Designing a minibinder against the Glycomyces immunity protein Imm1

The target was immunity protein Imm1 from Glycomyces, possibly a single domain of it.

Target sequence: MSVRAYFRPGHAETPLLAATAAELGGIIDDLLVQPYEFSMANLYIAERESEDPVVELSVGLDPERGVGSLQFLSGEGRWFSKGRTSTYDEVVYCYYGSGCAYPRDSEVTVDAVRSAVAQFLETDGERPSSVDWQEA

Starting binder sequence: MKIKIKDKILEADEIIPIPGGIIALKKIDDNKYNVIIQRQQDLDNIIYYSVNIYDTEKDVFYDSEDLKEDELKIL

Co-folded model of the target and the binder:
């Protein structure tokens, strides 16, 4: 199984691929060095990214504070990570320049993000159990 | 392809799908611009669209605009 990841315009034609947790770690490393306007990625199981309803894991990262937030979308619902409350008034990550709001209490560590995306791959698209979730 | 945004028509040279939206390629003079149009859902589950203009050569965004669900139409 592999994960496709999208966070830069070139990924529209050639998405990033990861078949292992190590390769997903590389994708997270790449996202961590992006400017704020590209600070969020959408992840899919490669063979199933065109399904309706889609299964989608969204990842936003803030490297300066060492945190990120997650959104999981499936046919069963929409969830955000449940973690610590941000010191910012709003938690917003940008997907292709568009601000995407997350709950102020959605922040988890970058390490928790790495574990969650690895679980997403390993479970073939289940909502990761290594973080807590809140329903949208 | 033609996209109606409020009272304006965008005619794109090429459309590239992305998850959650499209990238409409537009060449103005010798420069290429990505007009990135995305379907968004806010924290209150309200659907809206965002439109961003991205300069591929300078790697910068110029403008952004949020549209109500009825302000965008694929023609």
């Amino acid at each position: 199984m592999s994960v496709r990841a999208y966070f830069r315009p070139g990924h529209a034609e050639t998405p990033l691929l990861a078949a292992t947790a190590a390769e997903l770690g590389g994708i997270i490393d790449d996202l961590l060095v992006q400017p704020y306007e590209f600070s969020m990625a959408n992840l899919y199981i490669a063979e199933r990214e065109s399904e309706d309803p889609v299964v989608e894991l969204s990842v936003g990262l803030d490297p300066e504070r060492g945190v990120g937030s997650l959104q999981f979308l499936s046919g069963e619902g929409r969830w955000f990570s449940k973690g610590r409350t941000s010191t910012y008034d709003e938690v917003v990550y940008c997907y292709y320049g568009s601000g995407c709001a997350y709950p102020r209490d959605s922040e988890v560590t970058v390490d928790a993000v790495r574990s969650a995306v690895a679980q997403f791959l390993e479970t073939d698209g289940e909502r990761p159990s290594s973080v807590d979730w809140q329903e949208a | 392809m033609k996209i109606k945004i409020k009272d304006k028509i965008l005619e794109a040279d090429e459309i590239i799908p992305i998850p959650g939206g499209i990238i409409a390629l537009k060449k103005i003079d010798d420069n290429k611009y990505n007009v990135i149009i995305q379907r968004q859902q806010d924290l209150d589950n309200i659907i809206y669209y965002s439109v961003n203009i991205y300069d591929t050569e300078k790697d910068v965004f110029y403008d952004s605009e949020d549209l109500k669900e009825d302000e965008l139409k694929i023609l």

All structures and outcomes here come from computed predictions, not from measurements of affinity.

The first step made the binder replacements N34Q/N52F. N34 had grazed target P9, while N52 had rested against target G97 and hydrogen-bonded to S98. Predicted binding was much weaker, with no reliable placement of the binder, so the start remained the working design. Phenylalanine cannot supply the lost hydrogen bond and may have been too bulky, although N34Q could also have contributed.

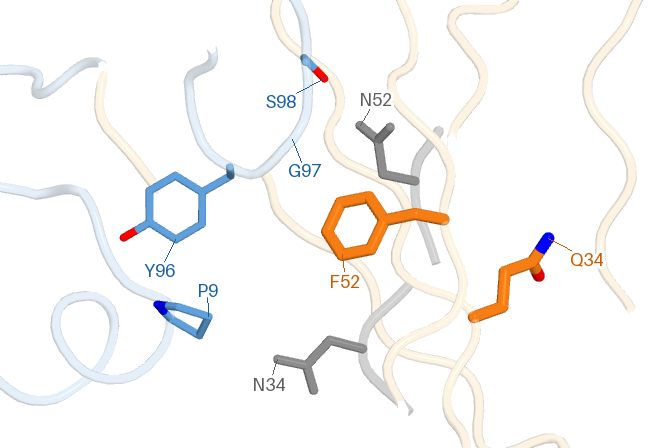
N52F and N34Q near target P9, Y96, G97 and S98, with old side chains in gray, new ones in orange and target residues in blue. In every panel, a dashed line is a polar contact in that particular model; the description keeps to bonds found in a majority of the models.

Next came Q40L/K73E. Binder Q40 had lightly touched target S98, G99 and C100, and K73 had no lasting contact. The modelled interface improved, and this became the working design. L40 only brushed target S98 and C100, and E73 stayed clear, so the contacts do not explain the gain.

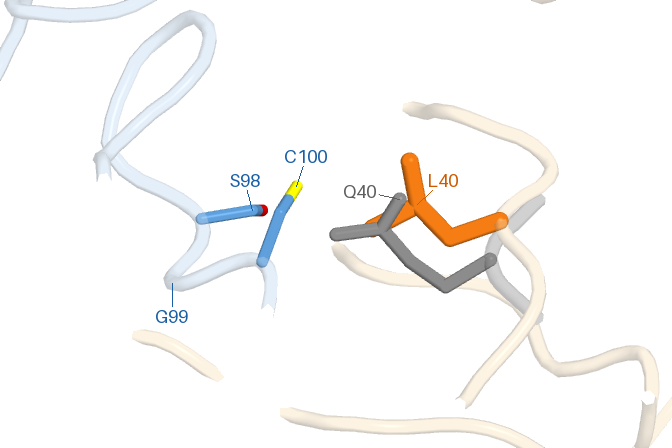
Q40L beside target S98, G99 and C100.

In Q38A/F61Y, binder Q38 had packed against target Y95 and hydrogen-bonded to its backbone, while F61 had lain against target E37, F38, Y96 and G97. The pair was expected to reduce affinity and was dropped. Y61 kept the same partners, but A38 only grazed target S98, and binder Y54 lost its hydrogen bond to target R8. Alanine was probably too short to cover target Y95, though the added hydroxyl at 61 may also have had a cost.

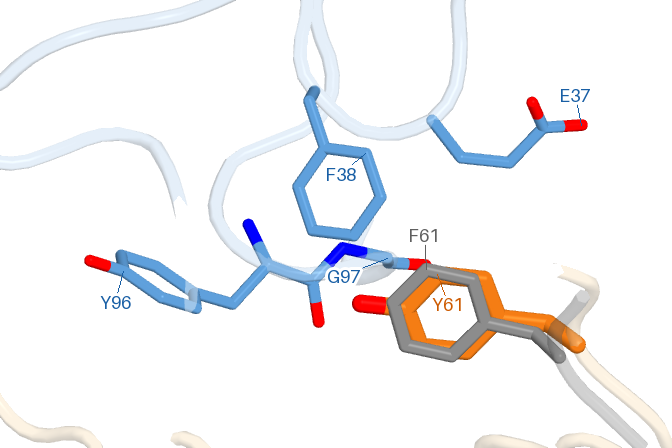
F61Y with target E37, F38, Y96 and G97.

I16F/N34G changed binder I16, which had packed against the target's helical A12 and E13, and N34, near target P9. The variant was far inferior by the score and could not be positioned with confidence. A phenyl ring may have crowded the helix, or glycine may have loosened the binder strand carrying position 34.

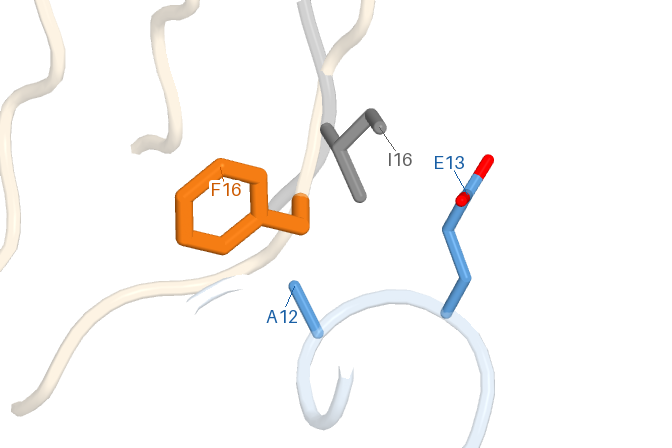
I16F next to target A12 and E13.

The following step, N45M/N52L, replaced two binder asparagines that had hydrogen-bonded to the target, N45 to R78 and N52 to S98. The modelled interface deteriorated sharply, leaving no trustworthy arrangement of the two chains. Neither new side chain could replace those bonds. Both nonpolar replacements at 52 had now fared badly, suggesting a need for a small polar group, though neither was tested alone.

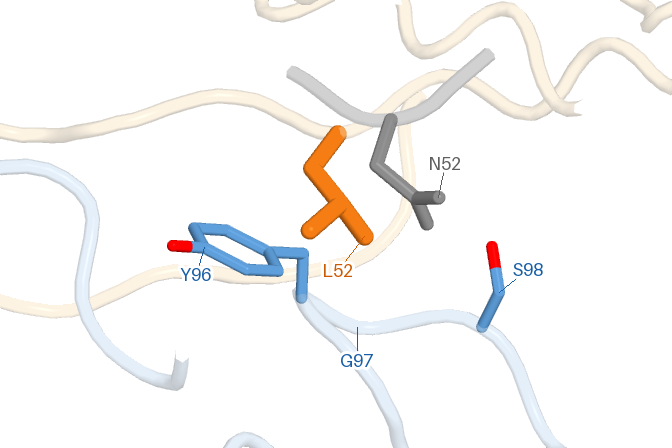
N52L near target Y96, G97 and S98.

K27Y/Q38I paired binder K27, which had no steady target partner, with Q38, the residue packed and hydrogen-bonded against target Y95. This variant was predicted to bind better and became the working design. Y27 stayed off the interface, whereas I38 packed against target Y95, Y96 and S98, and the backbone of binder P19 regained a hydrogen bond to target Y95. A branched hydrophobe plausibly suited the two tyrosines better than an amide did, although an indirect effect of Y27 cannot be excluded.

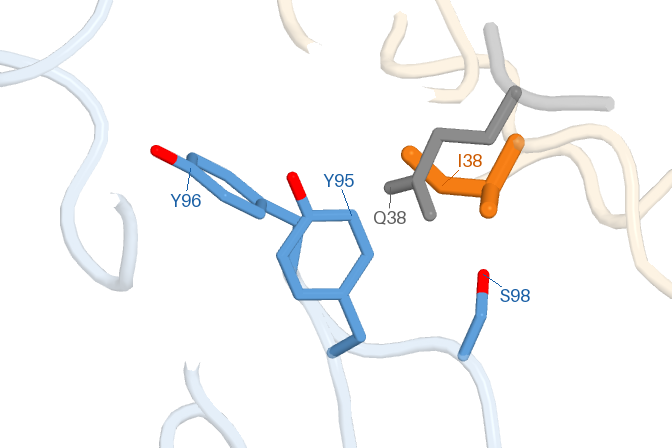
Q38I against target Y95, Y96 and S98.

Then came P19Y/D59N. Binder P19, in a loop, had packed against target Y6 and Y44 besides bonding to Y95, and D59 had formed a salt bridge with target R8. Predicted binding weakened greatly, and no dependable complex emerged. Tyrosine is larger than proline and lacks its backbone constraint, while asparagine lacks the charge that paired with arginine. Either change might have been responsible.

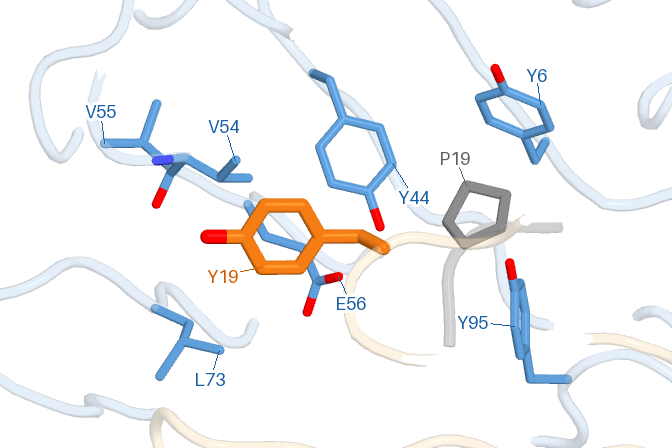
P19Y among target residues including Y6, Y44 and Y95.

In L43V/Y54R, binder L43 had reached from a loop to target F80, A101, Y102 and P103, and Y54 had covered target P9 and F38. The result was markedly inferior by the score. The binder adopted a different orientation, with V43 just reaching target L73 and R78, and R54 brushing target S98. Arginine may have been a poor substitute for a ring on nonpolar surface, particularly near the positive target R8.

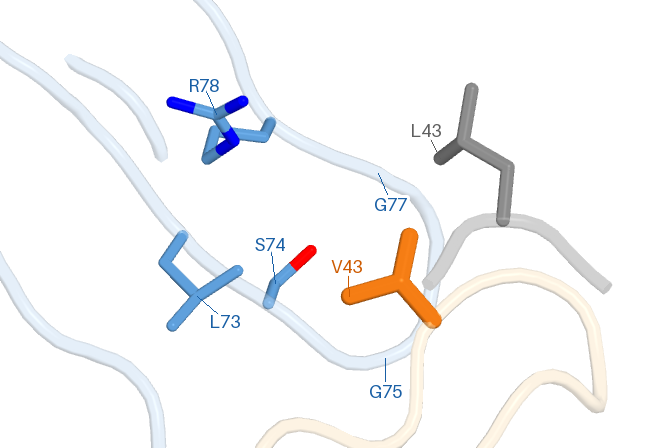
L43V near target residues including L73 and R78.

L43M/F61H altered the same binder leucine along with F61, the ring against target E37, F38, Y96 and G97. These replacements were expected to reduce affinity substantially. M43 retained all the leucine's partners, but H61 made no lasting contact. Binder Y54 also left target P9, and binder D59 lost its salt bridge to target R8. That pattern pointed toward the smaller, more polar histidine as the likelier cause.

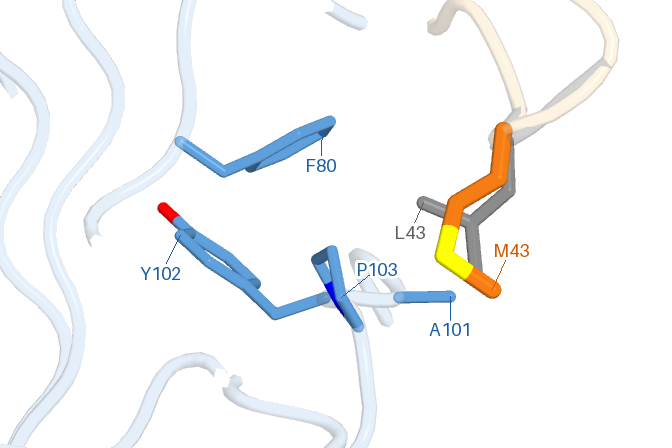
L43M with target F80, A101, Y102 and P103.

The next step was Q41M/L43E. Binder Q41 had packed against target R78 and made a backbone hydrogen bond to it, while L43 had occupied the patch around target F80. The variant was predicted to bind much worse, with its placement unresolved. Glutamate may have been unfavorable against that nonpolar patch, but its effect could not be separated from that of methionine.

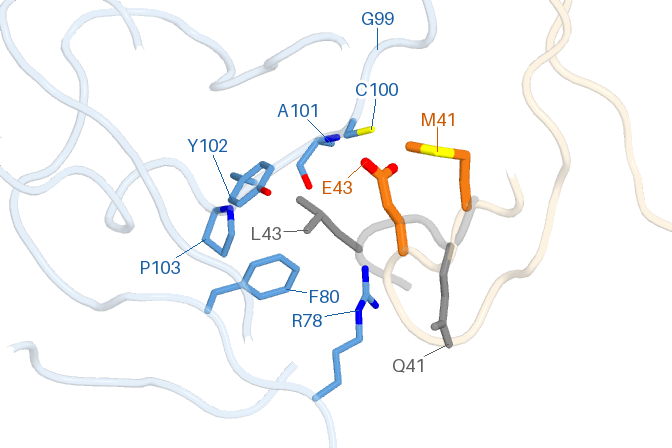
L43E and Q41M near target residues including R78, F80 and Y102.

L25V/Y62I involved two binder strand residues, neither in steady contact with the target. Predicted binding was stronger, and both replacements entered the working design. The new side chains made no lasting target contacts either, but binder L40 now packed against target S98, while binder D42 lost a backbone hydrogen bond to target R78. Valine and isoleucine favor strands and might have adjusted the binder's sheet, but the contacts offered no clear explanation.

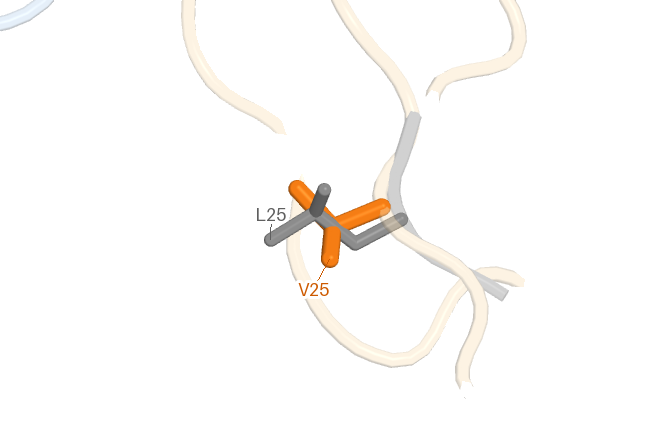
L25V, with no target residue close enough to be drawn.

D42N/L43P changed adjacent binder residues, D42 at the fringe of target R78 and L43 against target F80 and its neighbors. The modelled interface deteriorated severely, and no binding arrangement was convincing. Proline restricts the backbone and removes its amide hydrogen, so it may have distorted the loop.

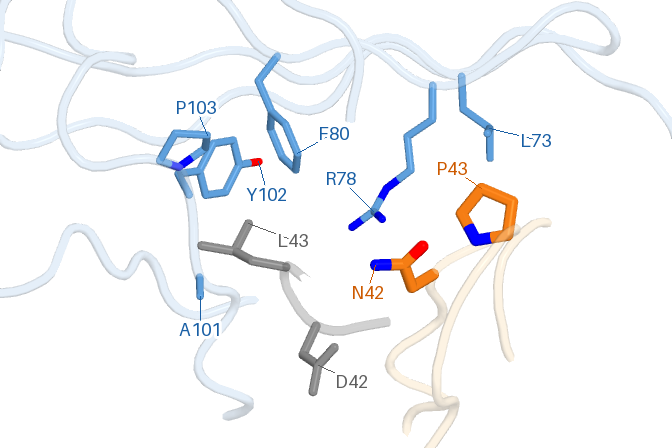
L43P and D42N near target residues including R78, F80 and P103.

With I18K/F61W, the step changed two binder residues that shared target Y96. I18 had also packed against target A12, and F61 against target E37, F38 and G97. Predicted binding was far weaker, with no reliable docking. Lysine could have buried a charge against nonpolar surface, and tryptophan could have overfilled the space that phenylalanine occupied.

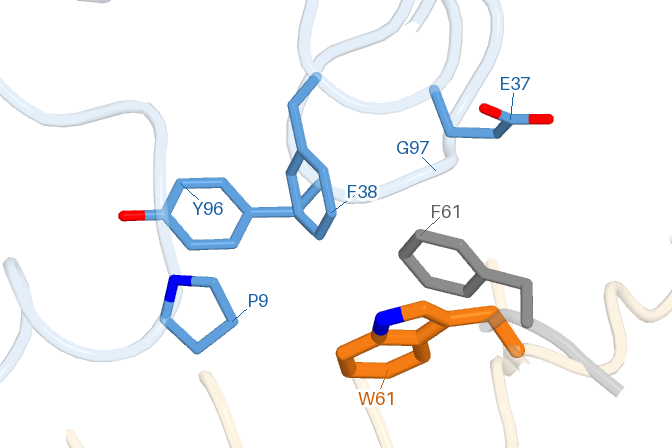
F61W near target P9, E37, F38, Y96 and G97.

L43P/Y54L again changed the binder leucine at target F80, this time with Y54, which had packed against target P9 and F38 and hydrogen-bonded to R8. The pair was expected to reduce affinity greatly, and the complex was left uncertain. Proline may again have strained the loop, while leucine offered neither the ring nor the hydroxyl of tyrosine.

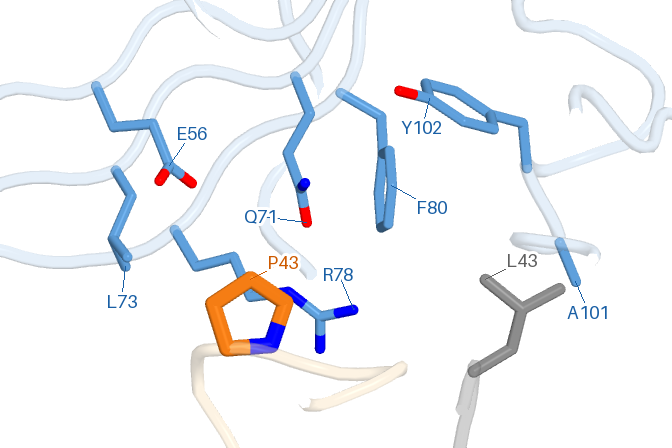
L43P near target residues including F80, A101 and Y102.

In I38T/D59N, binder I38 had covered target Y95, Y96 and S98, and D59 had paired with target R8. The variant was predicted to bind worse. T38 still packed against target Y95 and gained a hydrogen bond to S98, but no longer packed against Y96. N59 had no steady partner, and binder N52 lost a bond to the backbone of target Y96. The new hydrogen bond apparently did not make up for reduced packing and the missing salt bridge.

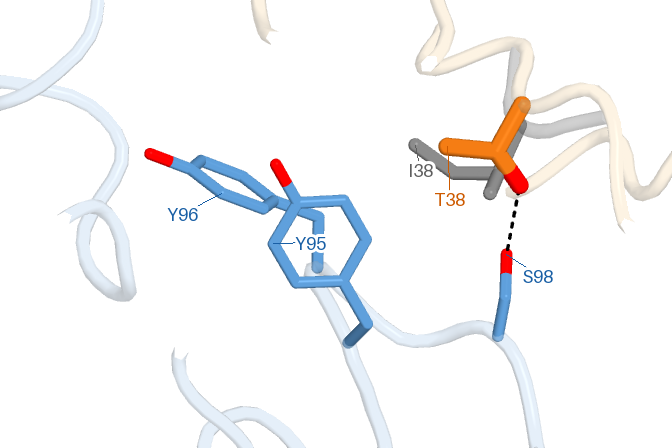
I38T beside target Y95, Y96 and S98.

D42T/L43D returned to binder D42, which had grazed target R78, and L43, on the target F80 patch. Predicted binding was essentially unchanged, and the working design was kept. Neither new residue held a target contact, and binder N45 lost its hydrogen bond to target R78. These contacts therefore seemed dispensable here. The earlier setbacks involving position 43 probably reflected the accompanying replacements or loop distortion more than lost leucine packing.

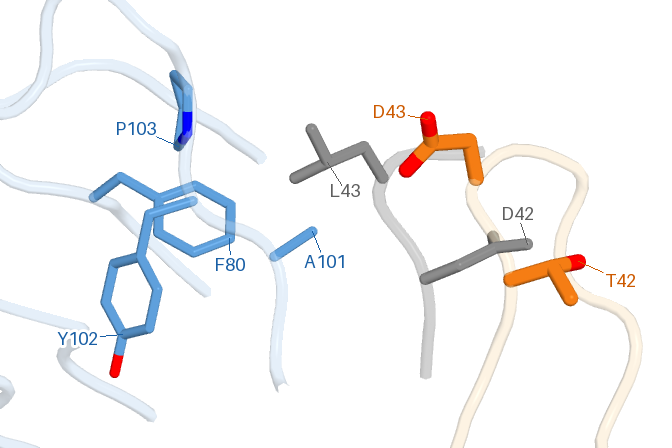
L43D and D42T near target F80, A101, Y102 and P103.

L40Y/L43M replaced two binder leucines, one against target S98 and the other against target F80, A101, Y102 and P103. The variant was comparable by the score and was not adopted. Y40 packed against target C100 and hydrogen-bonded to the backbone of A101, and M43 kept most of its predecessor's partners. Binder S50 and N52 lost interactions with target S98, perhaps offsetting the gains. The tolerance of methionine strengthened the earlier suspicion of F61H.

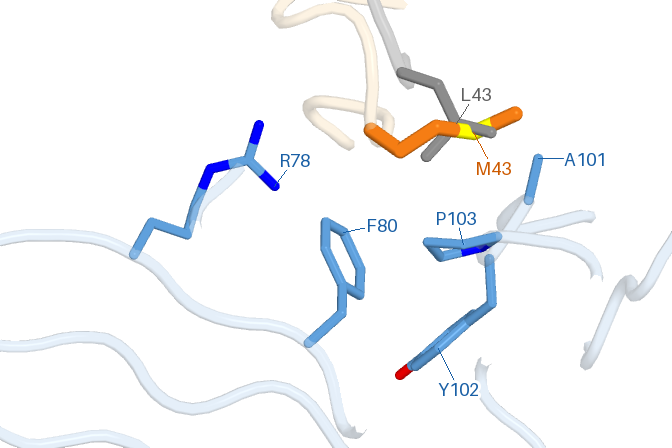
L43M with target R78, F80, A101, Y102 and P103.

N34W/D59W put tryptophans in place of binder N34, which had brushed target P9, and D59, the partner of target R8. The modelled interface deteriorated greatly as the binder shifted. W34 made no steady contact, and W59 packed against target E37 and F38, while binder I36 left target Y96. The added bulk may have displaced the binder, with the new packing a poor exchange for the salt bridge.

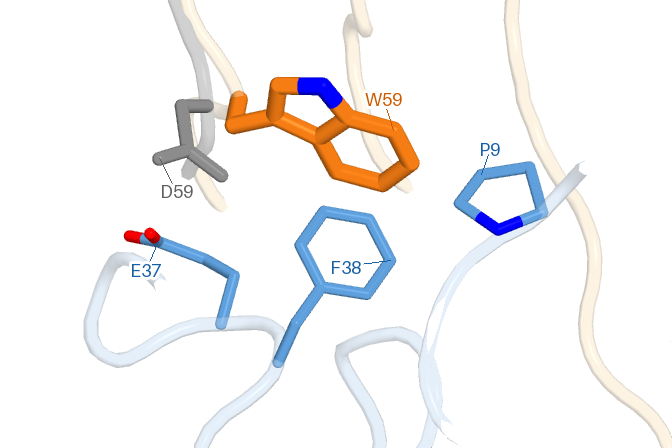
D59W near target P9, E37 and F38.

I16V/Y48K changed binder I16, packed against target A12 and E13, and Y48, which had just reached target G99. Predicted binding was much weaker. The binder settled in a different orientation, where V16 touched target Y6, A12, Y95 and Y96 and K48 had no lasting partner. Such modest original contacts did not readily explain so large a change.

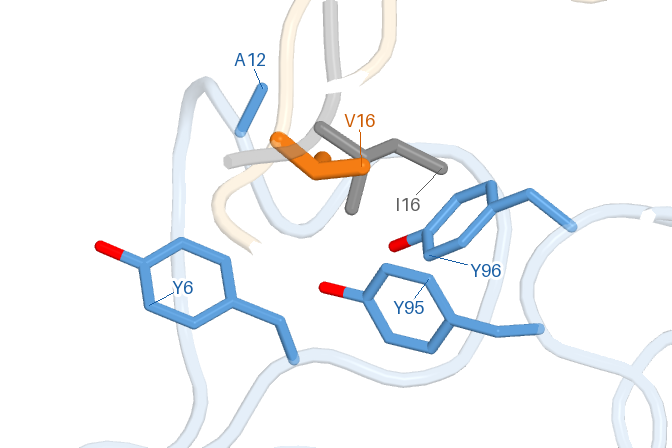
I16V with target Y6, A12, Y95 and Y96.

The best design overall carried L25V/K27Y/Q38I/Q40L/Y62I/K73E. It was predicted to bind far better than the start, with a confidently modelled interface.

Final binder sequence: MKIKIKDKILEADEIIPIPGGIIAVKYIDDNKYNVIIIRLQDLDNIIYYSVNIYDTEKDVFIDSEDLKEDELEIL

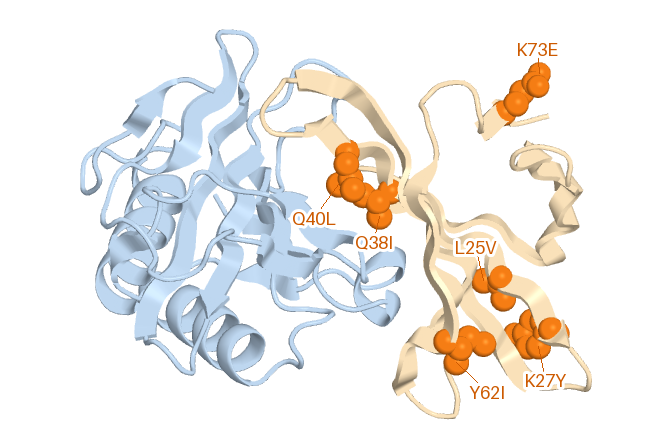
The whole final complex, with the target pale blue, the binder pale orange and side chains that differ from the start as orange spheres.

Every step changed two residues, so preferences at single positions remain inferences. The predictions favor a binder that covers the target's Y95 to S98 segment with compact hydrophobes, namely isoleucine at binder positions 18, 36 and 38 and leucine at 40, while the small polar S50 and N52 hydrogen-bond to target S98. They favor phenylalanine at binder 61 against target F38 and Y96, tyrosine at 54 against target P9 and R8, and aspartate at 59 to pair with that arginine. They also favor keeping binder I16 on the target helix and P19 against target Y6 and Y44.

The binder's contacts around target R78 and F80 appear more flexible, since position 43 tolerated methionine or aspartate in particular pairings. The predictions disfavor proline there, nonpolar side chains at binder 52, alanine or threonine at 38, other rings at 61, replacement of N34 or Y54, a charge at 18, and loss of the charge at 59.